An exposed tyrosine on a helix of Archease, flanked by acidic side chains, is the landmark of the site that this antibody Fv was modelled against. The structures and outcomes described here are a model's predictions, plausible but untested by experiment.

Target: MPFRYLPHTADAEFIAEGNSWEEVFSESAKAMLSIMCDLKRVEGKIEKEIELKAKSREDLLHDFLDELLYIFETENLIFKEFKLEIEDTRLRCKCYGERFDPKKHEAGGLVKAVTYHNLKTWEERGKKFARVVLDL

Starting design: VH: QVQLVQSGAEVAKPGTSVKLSCKASGYDDTLNAIQWVKQRPGQGLEWIGTIFPLNGRTGYAQKFQGKATLTADKSSKTVYMHLSSLASEDSAVYYCARPTKSRRGGLAYWGQGTSVTVSS VL: DIVMTQSHLSMSTSLGDPVSITCKASQDINYNLAWYQQKPGQSPRRLIYSADDRSIGVPDRFTGSGAGTDFTFTISSVQAEDLAVYYCQQYRSRPYTFGGGTKLEIK

In silico complex, binder last:
Amino acid sequence: MPFRYLPHTADAEFIAEGNSWEEVFSESAKAMLSIMCDLKRVEGKIEKEIELKAKSREDLLHDFLDELLYIFETENLIFKEFKLEIEDTRLRCKCYGERFDPKKHEAGGLVKAVTYHNLKTWEERGKKFARVVLDL
Amino acid sequence: QVQLVQSGAEVAKPGTSVKLSCKASGYDDTLNAIQWVKQRPGQGLEWIGTIFPLNGRTGYAQKFQGKATLTADKSSKTVYMHLSSLASEDSAVYYCARPTKSRRGGLAYWGQGTSVTVSS
Amino acid sequence: DIVMTQSHLSMSTSLGDPVSITCKASQDINYNLAWYQQKPGQSPRRLIYSADDRSIGVPDRFTGSGAGTDFTFTISSVQAEDLAVYYCQQYRSRPYTFGGGTKLEIK
């Protein structure tokens, strides 16, 4: 799996990895949204486009994940697939998913916030990584 | 394309309460996340709080904890702000506002404001 | 709470001249800043979001710049209809605080 959860008593923490920052951001989104439902049951019927900019990659990742939570809380949309383009610290994403249905998608836990705590991106031996802590 | 229509002016006595409303209408009439802002006569803007109508979650500035209570009715596309224990400093125009549908880019849409006057 | 400071309560300028209004955040807010115009008797109108993105329908004489803690709002050539109070607001973390406002007056 391109991401893994770390042990935690009250919050969720994960590390995502990939060969590109686009892959790391996509796996980070999947890690967060997988807390909320079974993404395998989500169909890519609806497309949403997100455009963001930030001062750093860490801030860009935070804002990307936060935007996904915002869309979920305001529009009842959940996504399973992300076509990302990242240029420096600017991002464009076409997100694919559908209206959230708690029974169809087997609703899981609640993610209250994406935190800045221990938020980090790094590279190691040609792979790219992100660590994120979520407030549950 | 979104219009936020607020309830009419209120005149109230000290120690009482009022309930203000904010209704979404127009082409894109979803409630989204509604935020409330206070402006006293001749003063600046103060952020009060926000509500997510789909799940009822709220957040308030510390100054307004216990003063303001936000609720929502999804079926009528209306949010409400209840102001309790009214005092002269609560005399203000109160705005509801929201960001755009798909992004958090500040407050793109504003209601017309509701004037609250607290007088003895 | 993040404090947003607009150092000038008012500014005077002449028609056609440029004017710049500043806003300083007490801590790093990235690009999470909006500028609002409030004309007398009206609701605020968002002119700029994300520090430098113009809202739809806002004339290109209005620009924003900055990131982090120091932000500037500029009108390149002031028009009569620009008589208003201008507010900045951060939306990085709650409460989403406003600056105190800067009133633009025309000589």
């Amino acid at each position: 799996m391109p991401f893994r959860y770390l042990p935690h008593t009250a919050d969720a923490e994960f590390i995502a990895e990939g060969n590109s920052w686009e892959e790391v951001f996509s796996e980070s989104a999947k890690a967060m949204l997988s807390i909320m439902c079974d993404l395998k049951r989500v169909e890519g019927k609806i497309e949403k486009e997100i455009e963001l900019k930030a001062k750093s990659r860490e801030d860009l990742l935070h804002d990307f994940l936060d935007e996904l939570l915002y869309i979920f809380e305001t529009e009842n949309l959940i996504f399973k697939e992300f076509k990302l383009e990242i240029e420096d610290t600017r991002l464009r994403c076409k997100c694919y998913g559908e209206r959230f249905d708690p029974k169809k998608h087997e609703a899981g836990g609640l993610v209250k916030a994406v935190t800045y705590h221990n938020l980090k991106t790094w590279e190691e031996r040609g792979k790219k990584f992100a660590r994120v802590v979520l407030d549950l | 394309q979104v219009q936020l229509v607020q309830s009419g002016a209120e005149v109230a006595k000290p120690g009482t309460s009022v309930k203000l409303s904010c209704k979404a209408s127009g082409y894109d009439d979803t409630l989204n996340a509604i935020q409330w802002v206070k402006q006293r006569p001749g003063q600046g803007l103060e952020w009060i709080g926000t509500i997510f109508p789909l799940n009822g979650r709220t957040g308030y500035a510390q100054k307004f904890q216990g003063k303001a209570t936000l609720t929502a009715d999804k079926s009528s596309k209306t949010v409400y702000m209840h102001l309790s224990s009214l005092a002269s400093e609560d005399s203000a125009v109160y705005y509801c506002a929201r960001p755009t549908k798909s992004r958090r880019g500040g407050l793109a849409y504003w209601g017309q404001g509701t004037s609250v006057t607290v007088s003895s | 709470d993040i404090v947003m400071t607009q150092s000038h309560l008012s500014m005077s300028t002449s028609l056609g001249d440029p004017v710049s209004i500043t806003c300083k955040a007490s801590q790093d807010i990235n690009y999470n800043l909006a500028w609002y115009q409030q004309k007398p008797g009206q609701s605020p109108r968002r002119l700029i979001y994300s520090a430098d993105d113009r809202s739809i329908g806002v004339p290109d004489r209005f620009t924003g710049s900055g990131a982090g803690t120091d932000f500037t709002f500029t009108i390149s050539s002031v028009q009569a209809e620009d008589l208003a109070v201008y507010y900045c607001q951060q939306y990085r973390s709650r409460p989403y605080t406003f600056g105190g406002g800067t009133k633009l007056e025309i000589k």

Numbering is sequential along each chain. Binder residues are labelled heavy-chain or light-chain, and unlabelled ones belong to the target. At the start, the heavy chain surrounded that tyrosine, Tyr70, while the light chain met Lys53, Lys55 and Asp59.

## Step 1: Two CDR3 edits

Arginine in place of heavy-chain Ser102, with phenylalanine in place of light-chain Arg92, was expected to lower affinity sharply. The serine had only grazed the target, but light-chain Arg92 had formed a salt bridge with Asp59 and a hydrogen bond to Tyr116. A phenyl ring can make neither, although no reliable pose emerged to confirm that explanation.

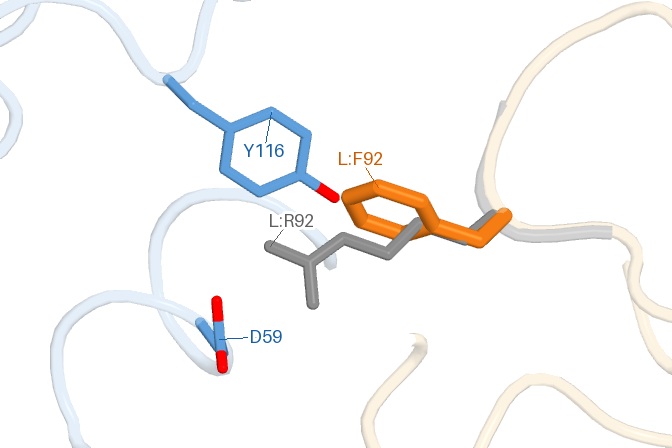
Phenylalanine (orange) in place of light-chain Arg92 (gray), overlaid on the earlier pose beside target Asp59 and Tyr116 (blue). Here and below, any dashes link polar atoms that lie close in one sampled model; only those that persist from model to model count as bonds in the text.

## Step 2: Two CDR2 edits

With asparagine in place of heavy-chain Phe52 and glutamate in place of light-chain Ser50, the modelled complex formed far less readily. The phenylalanine had rested against Tyr70, Glu73 and Thr74, a surface that a small amide would probably cover poorly. The serine had bonded to Lys53 through backbone. The variant could not be placed with confidence.

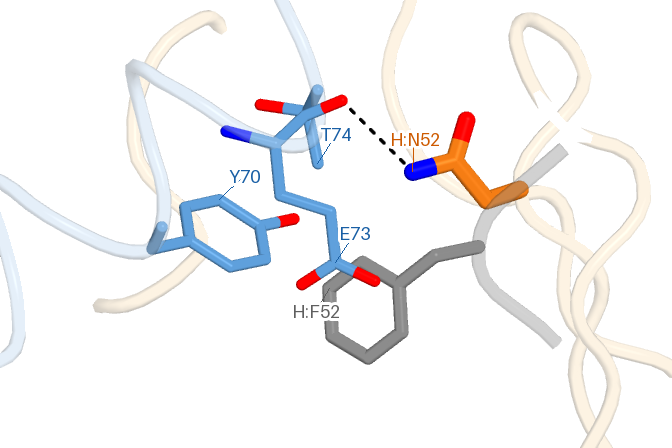
Asparagine in place of heavy-chain Phe52, with Tyr70, Glu73 and Thr74.

## Step 3: An arginine and three aspartates

The variant with leucine in place of heavy-chain Arg104, and serine, tryptophan and glycine in place of light-chain Asp28, Asp52 and Asp53, showed much poorer predicted binding. The arginine had paired with Asp66, the first aspartate with Lys55 and the other two with Lys53. Removing all four charges plausibly explains why no dependable pose remained.

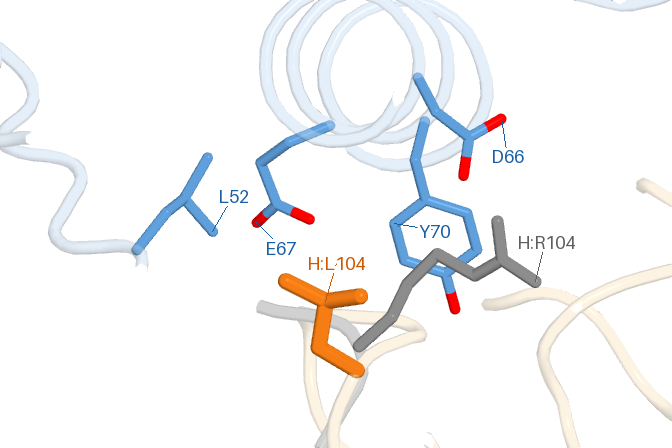
Leucine in place of heavy-chain Arg104, with Leu52, Asp66, Glu67 and Tyr70.

## Step 4: Around Lys53

The computed outcome of aspartate in place of light-chain Tyr31 and glutamine in place of light-chain Asp52 was a large loss. The tyrosine had lain along Lys53, Ala54 and Lys55, and the original aspartate had paired with Lys53. The new acid apparently could not compensate, and the pose was uncertain.

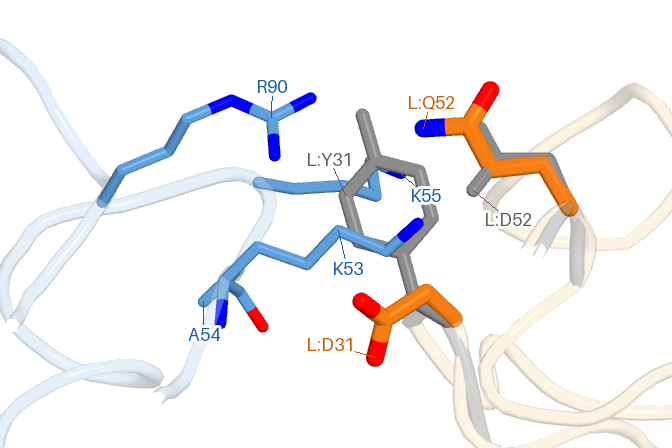
Aspartate and glutamine in place of light-chain Tyr31 and Asp52, overlaid on the earlier pose near Lys53, Ala54 and Lys55.

## Step 5: Across both chains

Glutamine and asparagine in place of heavy-chain Leu54 and Arg104, with tyrosine and valine in place of light-chain Asp52 and Arg92, were expected to weaken binding greatly. The leucine had touched Asn76, and the others had formed salt bridges with Asp66, Lys53 and Asp59. The neutral replacements could not reproduce those pairs, and no trustworthy pose was found.

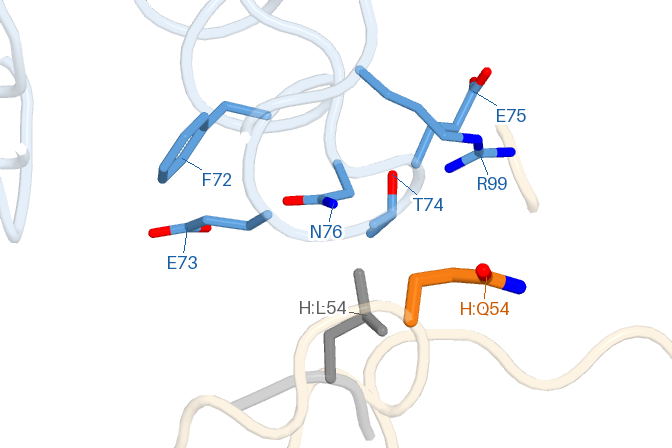
Glutamine in place of heavy-chain Leu54, with Thr74, Glu75 and Asn76.

## Step 6: Two small side chains

With asparagine in place of heavy-chain Ala33 and alanine in place of heavy-chain Ser102, the modelled complex formed less readily. Packing between heavy-chain position 33 and Tyr70 dwindled, and heavy-chain Asn32 lost its hydrogen bond to that tyrosine. The new alanine remained peripheral. A salt bridge gained between light-chain Arg92 and Asp63 seemingly did not offset the disturbance.

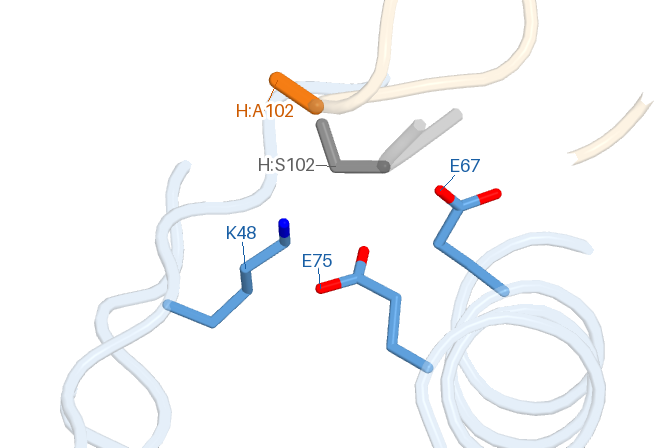
Alanine in place of heavy-chain Ser102, with Lys48, Glu67 and Glu75.

## Step 7: CDR-H3 and CDR-L1

The variant with histidine in place of heavy-chain Arg103 and serine in place of light-chain Asn30 showed better predicted binding. The arginine had only brushed the helix, whereas histidine hydrogen-bonded to Asp66, made a backbone hydrogen bond with Glu67 and leaned on Tyr70. A compact polar ring may suit this spot, where acids adjoin an aromatic.

The serine preserved the asparagine's bond to the Lys55 backbone, and heavy-chain Arg104 gained a salt bridge with Asp63. Both edits were carried forward as the current lead, replacing the starting design.

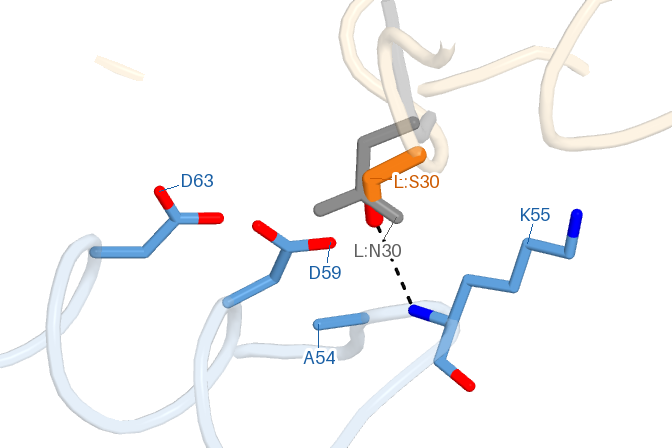
Serine in place of light-chain Asn30, with Ala54, Lys55, Asp59 and Asp63.

## Step 8: Along CDR-H3

The computed outcome of serines in place of heavy-chain Pro99, heavy-chain Thr100 and light-chain Tyr31, with glycine in place of heavy-chain Arg104, was a severe loss. Glycine gave up the arginine's contacts with Leu52, Asp63 and Asp66, and the light-chain serine reached only Lys55. Heavy-chain His103 also let go of Asp66 and Tyr70, perhaps because the loop had become more flexible.

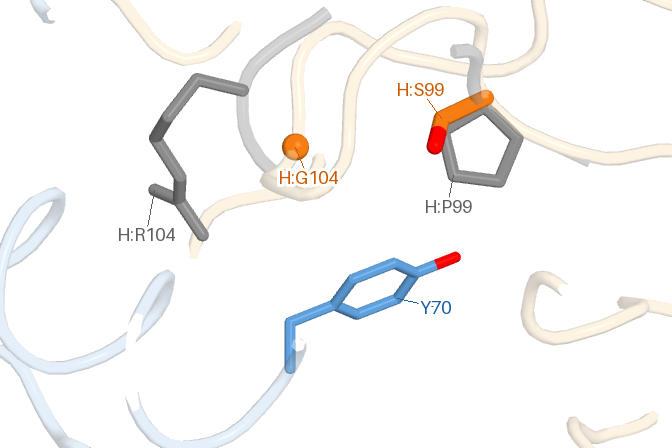
Glycine and serine in place of heavy-chain Arg104 and Pro99 near Tyr70, with the old binder overlaid on the new pose.

## Step 9: Position 30 in each chain

Asparagine in place of heavy-chain Thr30, with histidine in place of light-chain Ser30, was expected to lower affinity sharply. The asparagine added little, while the histidine exchanged the Lys55 backbone bond for contacts with Asp59 and Tyr116. Meanwhile, heavy-chain Asn32, Ala33 and Phe52 lost interactions with Tyr70, suggesting that the whole Fv had shifted unfavorably.

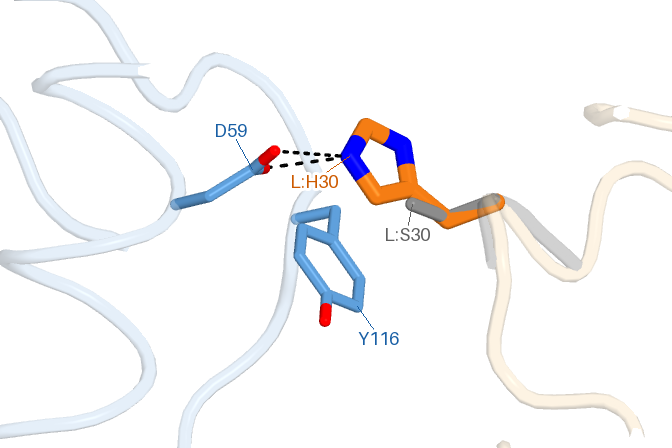
Histidine in place of light-chain Ser30 near Asp59 and Tyr116, with the old binder overlaid on the new pose.

## Step 10: Three loops

With lysine, leucine and tyrosine in place of heavy-chain Asn32, Lys101 and Arg104, and methionine in place of light-chain Tyr31, the modelled complex formed more readily. The new tyrosine packed against Leu52, Asp63 and Asp66 and hydrogen-bonded to both acids, so this position apparently needed no charge. Leucine removed a likely repulsion from Lys48.

The new lysine met Glu75, where asparagine had contacted Tyr70 and Thr74, and methionine retained packing on Lys53 and Ala54. No single edit could be credited, and all four entered the current lead.

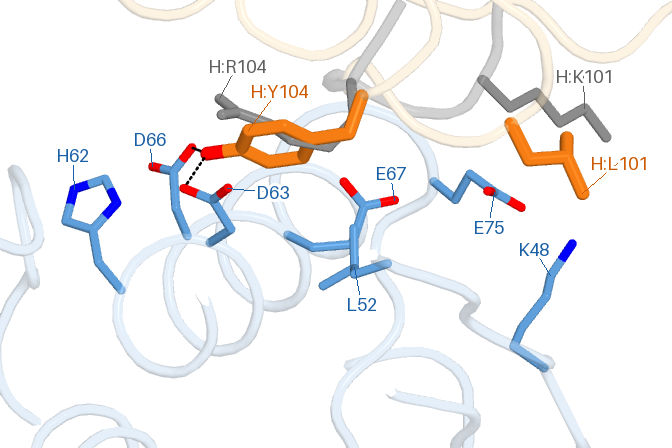
Tyrosine and leucine in place of heavy-chain Arg104 and Lys101, with Lys48, Leu52, Asp63 and Asp66.

## Step 11: Moving charges

The variant with arginines in place of heavy-chain Lys32 and light-chain Asn32, and glutamine and methionine in place of light-chain Asp52 and Arg92, showed far poorer predicted binding. It had no convincing pose. The partners of Lys53 and Asp59 had again been neutralized, and one new arginine sat where it might repel Lys53.

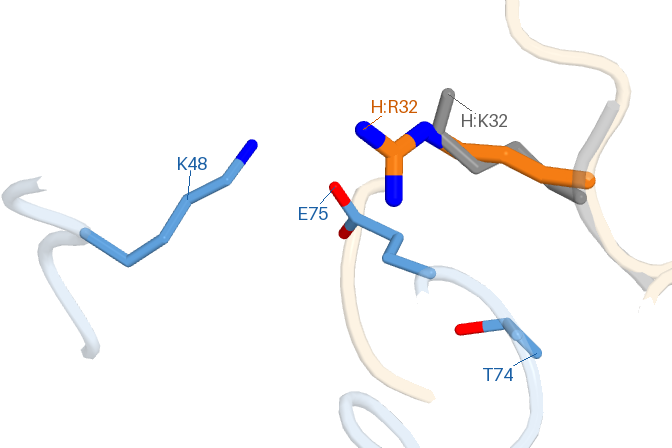
Arginine in place of heavy-chain Lys32, overlaid on the earlier pose near Lys48, Thr74 and Glu75.

## Step 12: The heavy-chain loops

The computed outcome of phenylalanine, leucine, arginine and glycine in place of heavy-chain Leu31, Phe52, Leu101 and Ser102 was a large loss. The new leucine kept Glu73 and Thr74 but missed Tyr70, and the new phenylalanine scarcely reached Thr74. Arginine gained a salt bridge with Glu51, and glycine still bonded to Glu67, through backbone. These contacts do not account for so large a drop.

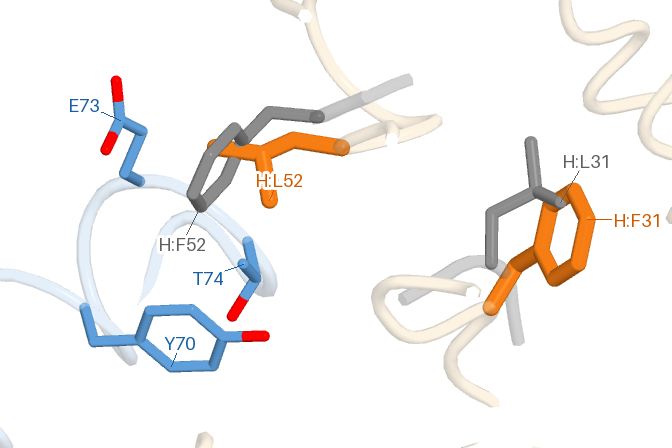
Leucine and phenylalanine in place of heavy-chain Phe52 and Leu31, with Tyr70, Glu73 and Thr74.

## Step 13: Two aromatics

Isoleucine in place of heavy-chain Phe52, with asparagine in place of light-chain Tyr91, was expected to leave affinity roughly intact. Isoleucine also kept Glu73 and Thr74 while missing Tyr70, so that ring contact seemed dispensable. The light-chain position made no lasting contact either way. New packing by heavy-chain Leu101 may have balanced the contacts that heavy-chain Tyr104 lost. The current lead was unchanged.

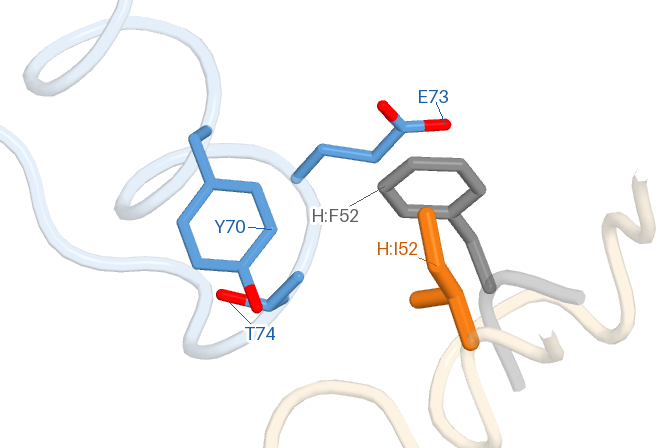
Isoleucine in place of heavy-chain Phe52, with Tyr70, Glu73 and Thr74.

## Step 14: Beside Tyr70

With valine in place of heavy-chain Ala33 and tyrosine in place of heavy-chain Leu101, the modelled complex formed less readily. Valine still met Tyr70, and tyrosine, like leucine, only skimmed the target. The contacts leave the loss unexplained, though both larger replacements for this alanine came in poorer variants, hinting at limited room.

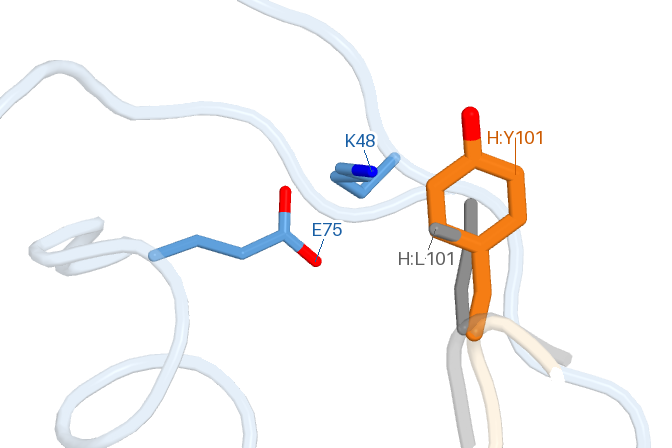
Tyrosine in place of heavy-chain Leu101, with Lys48 and Glu75.

## Step 15: Within CDR-L1

The variant with asparagine in place of light-chain Ser30 and serine in place of light-chain Asn32 showed much poorer predicted binding, without a reliable pose. The original serine had bonded to the Lys55 backbone, but so had asparagine in the starting design, and light-chain Asn32 had hardly touched the target. The contacts offer no clear cause.

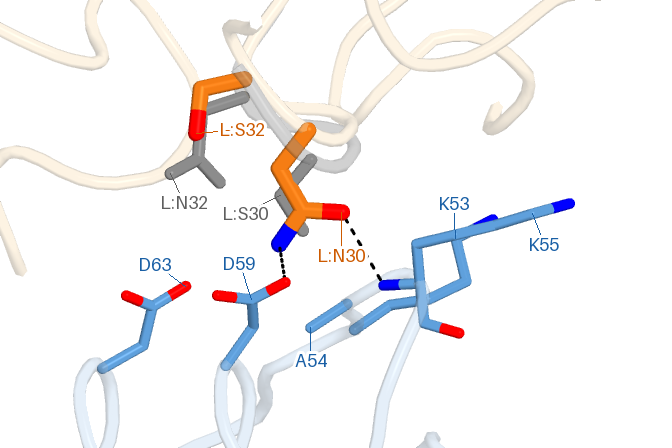
Asparagine and serine in place of light-chain Ser30 and Asn32, with Lys53, Lys55, Asp59 and Asp63.

## What the target wants

The best design came from step 10 and included the edits of step 7. Its modelled interface was confident, and its predicted binding was far better than the starting design's.

Final design: VH: QVQLVQSGAEVAKPGTSVKLSCKASGYDDTLKAIQWVKQRPGQGLEWIGTIFPLNGRTGYAQKFQGKATLTADKSSKTVYMHLSSLASEDSAVYYCARPTLSHYGGLAYWGQGTSVTVSS VL: DIVMTQSHLSMSTSLGDPVSITCKASQDISMNLAWYQQKPGQSPRRLIYSADDRSIGVPDRFTGSGAGTDFTFTISSVQAEDLAVYYCQQYRSRPYTFGGGTKLEIK

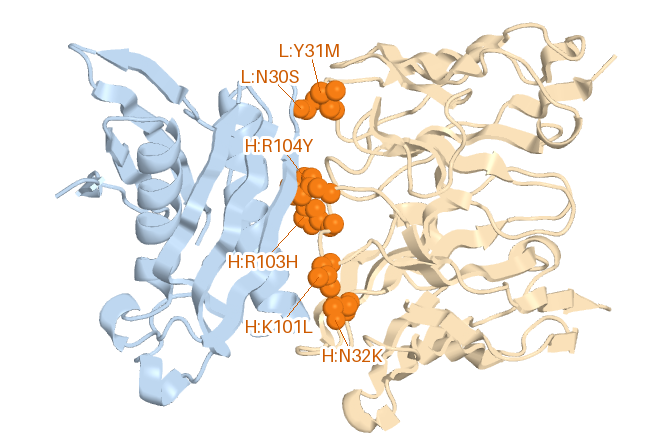
The final complex, with the target pale blue, the binder pale orange and the changed side chains as orange spheres.

The predictions favor polar rings against the acidic helix, with heavy-chain His103 on Asp66 and Tyr70, and heavy-chain Tyr104 on Leu52, Asp63 and Asp66. Nearby, they favor small heavy-chain Ala33 against Tyr70, phenylalanine or isoleucine at heavy-chain position 52 over Glu73 and Thr74, and an uncharged heavy-chain Leu101 near Lys48.

They also favor matched charges, with light-chain Asp52 and Asp53 on Lys53, light-chain Asp28 on Lys55, light-chain Arg92 on Asp59 and heavy-chain Arg57 on Glu73. Light-chain Ser30 suits the Lys55 backbone, and light-chain position 31 seems to need enough bulk to cover Lys53 and Ala54.

The predictions argue against neutralizing light-chain Asp52 or Arg92, enlarging heavy-chain Ala33, or putting leucine, asparagine or glycine at heavy-chain position 104. Each of these edits came with others, so its individual cost remains an inference.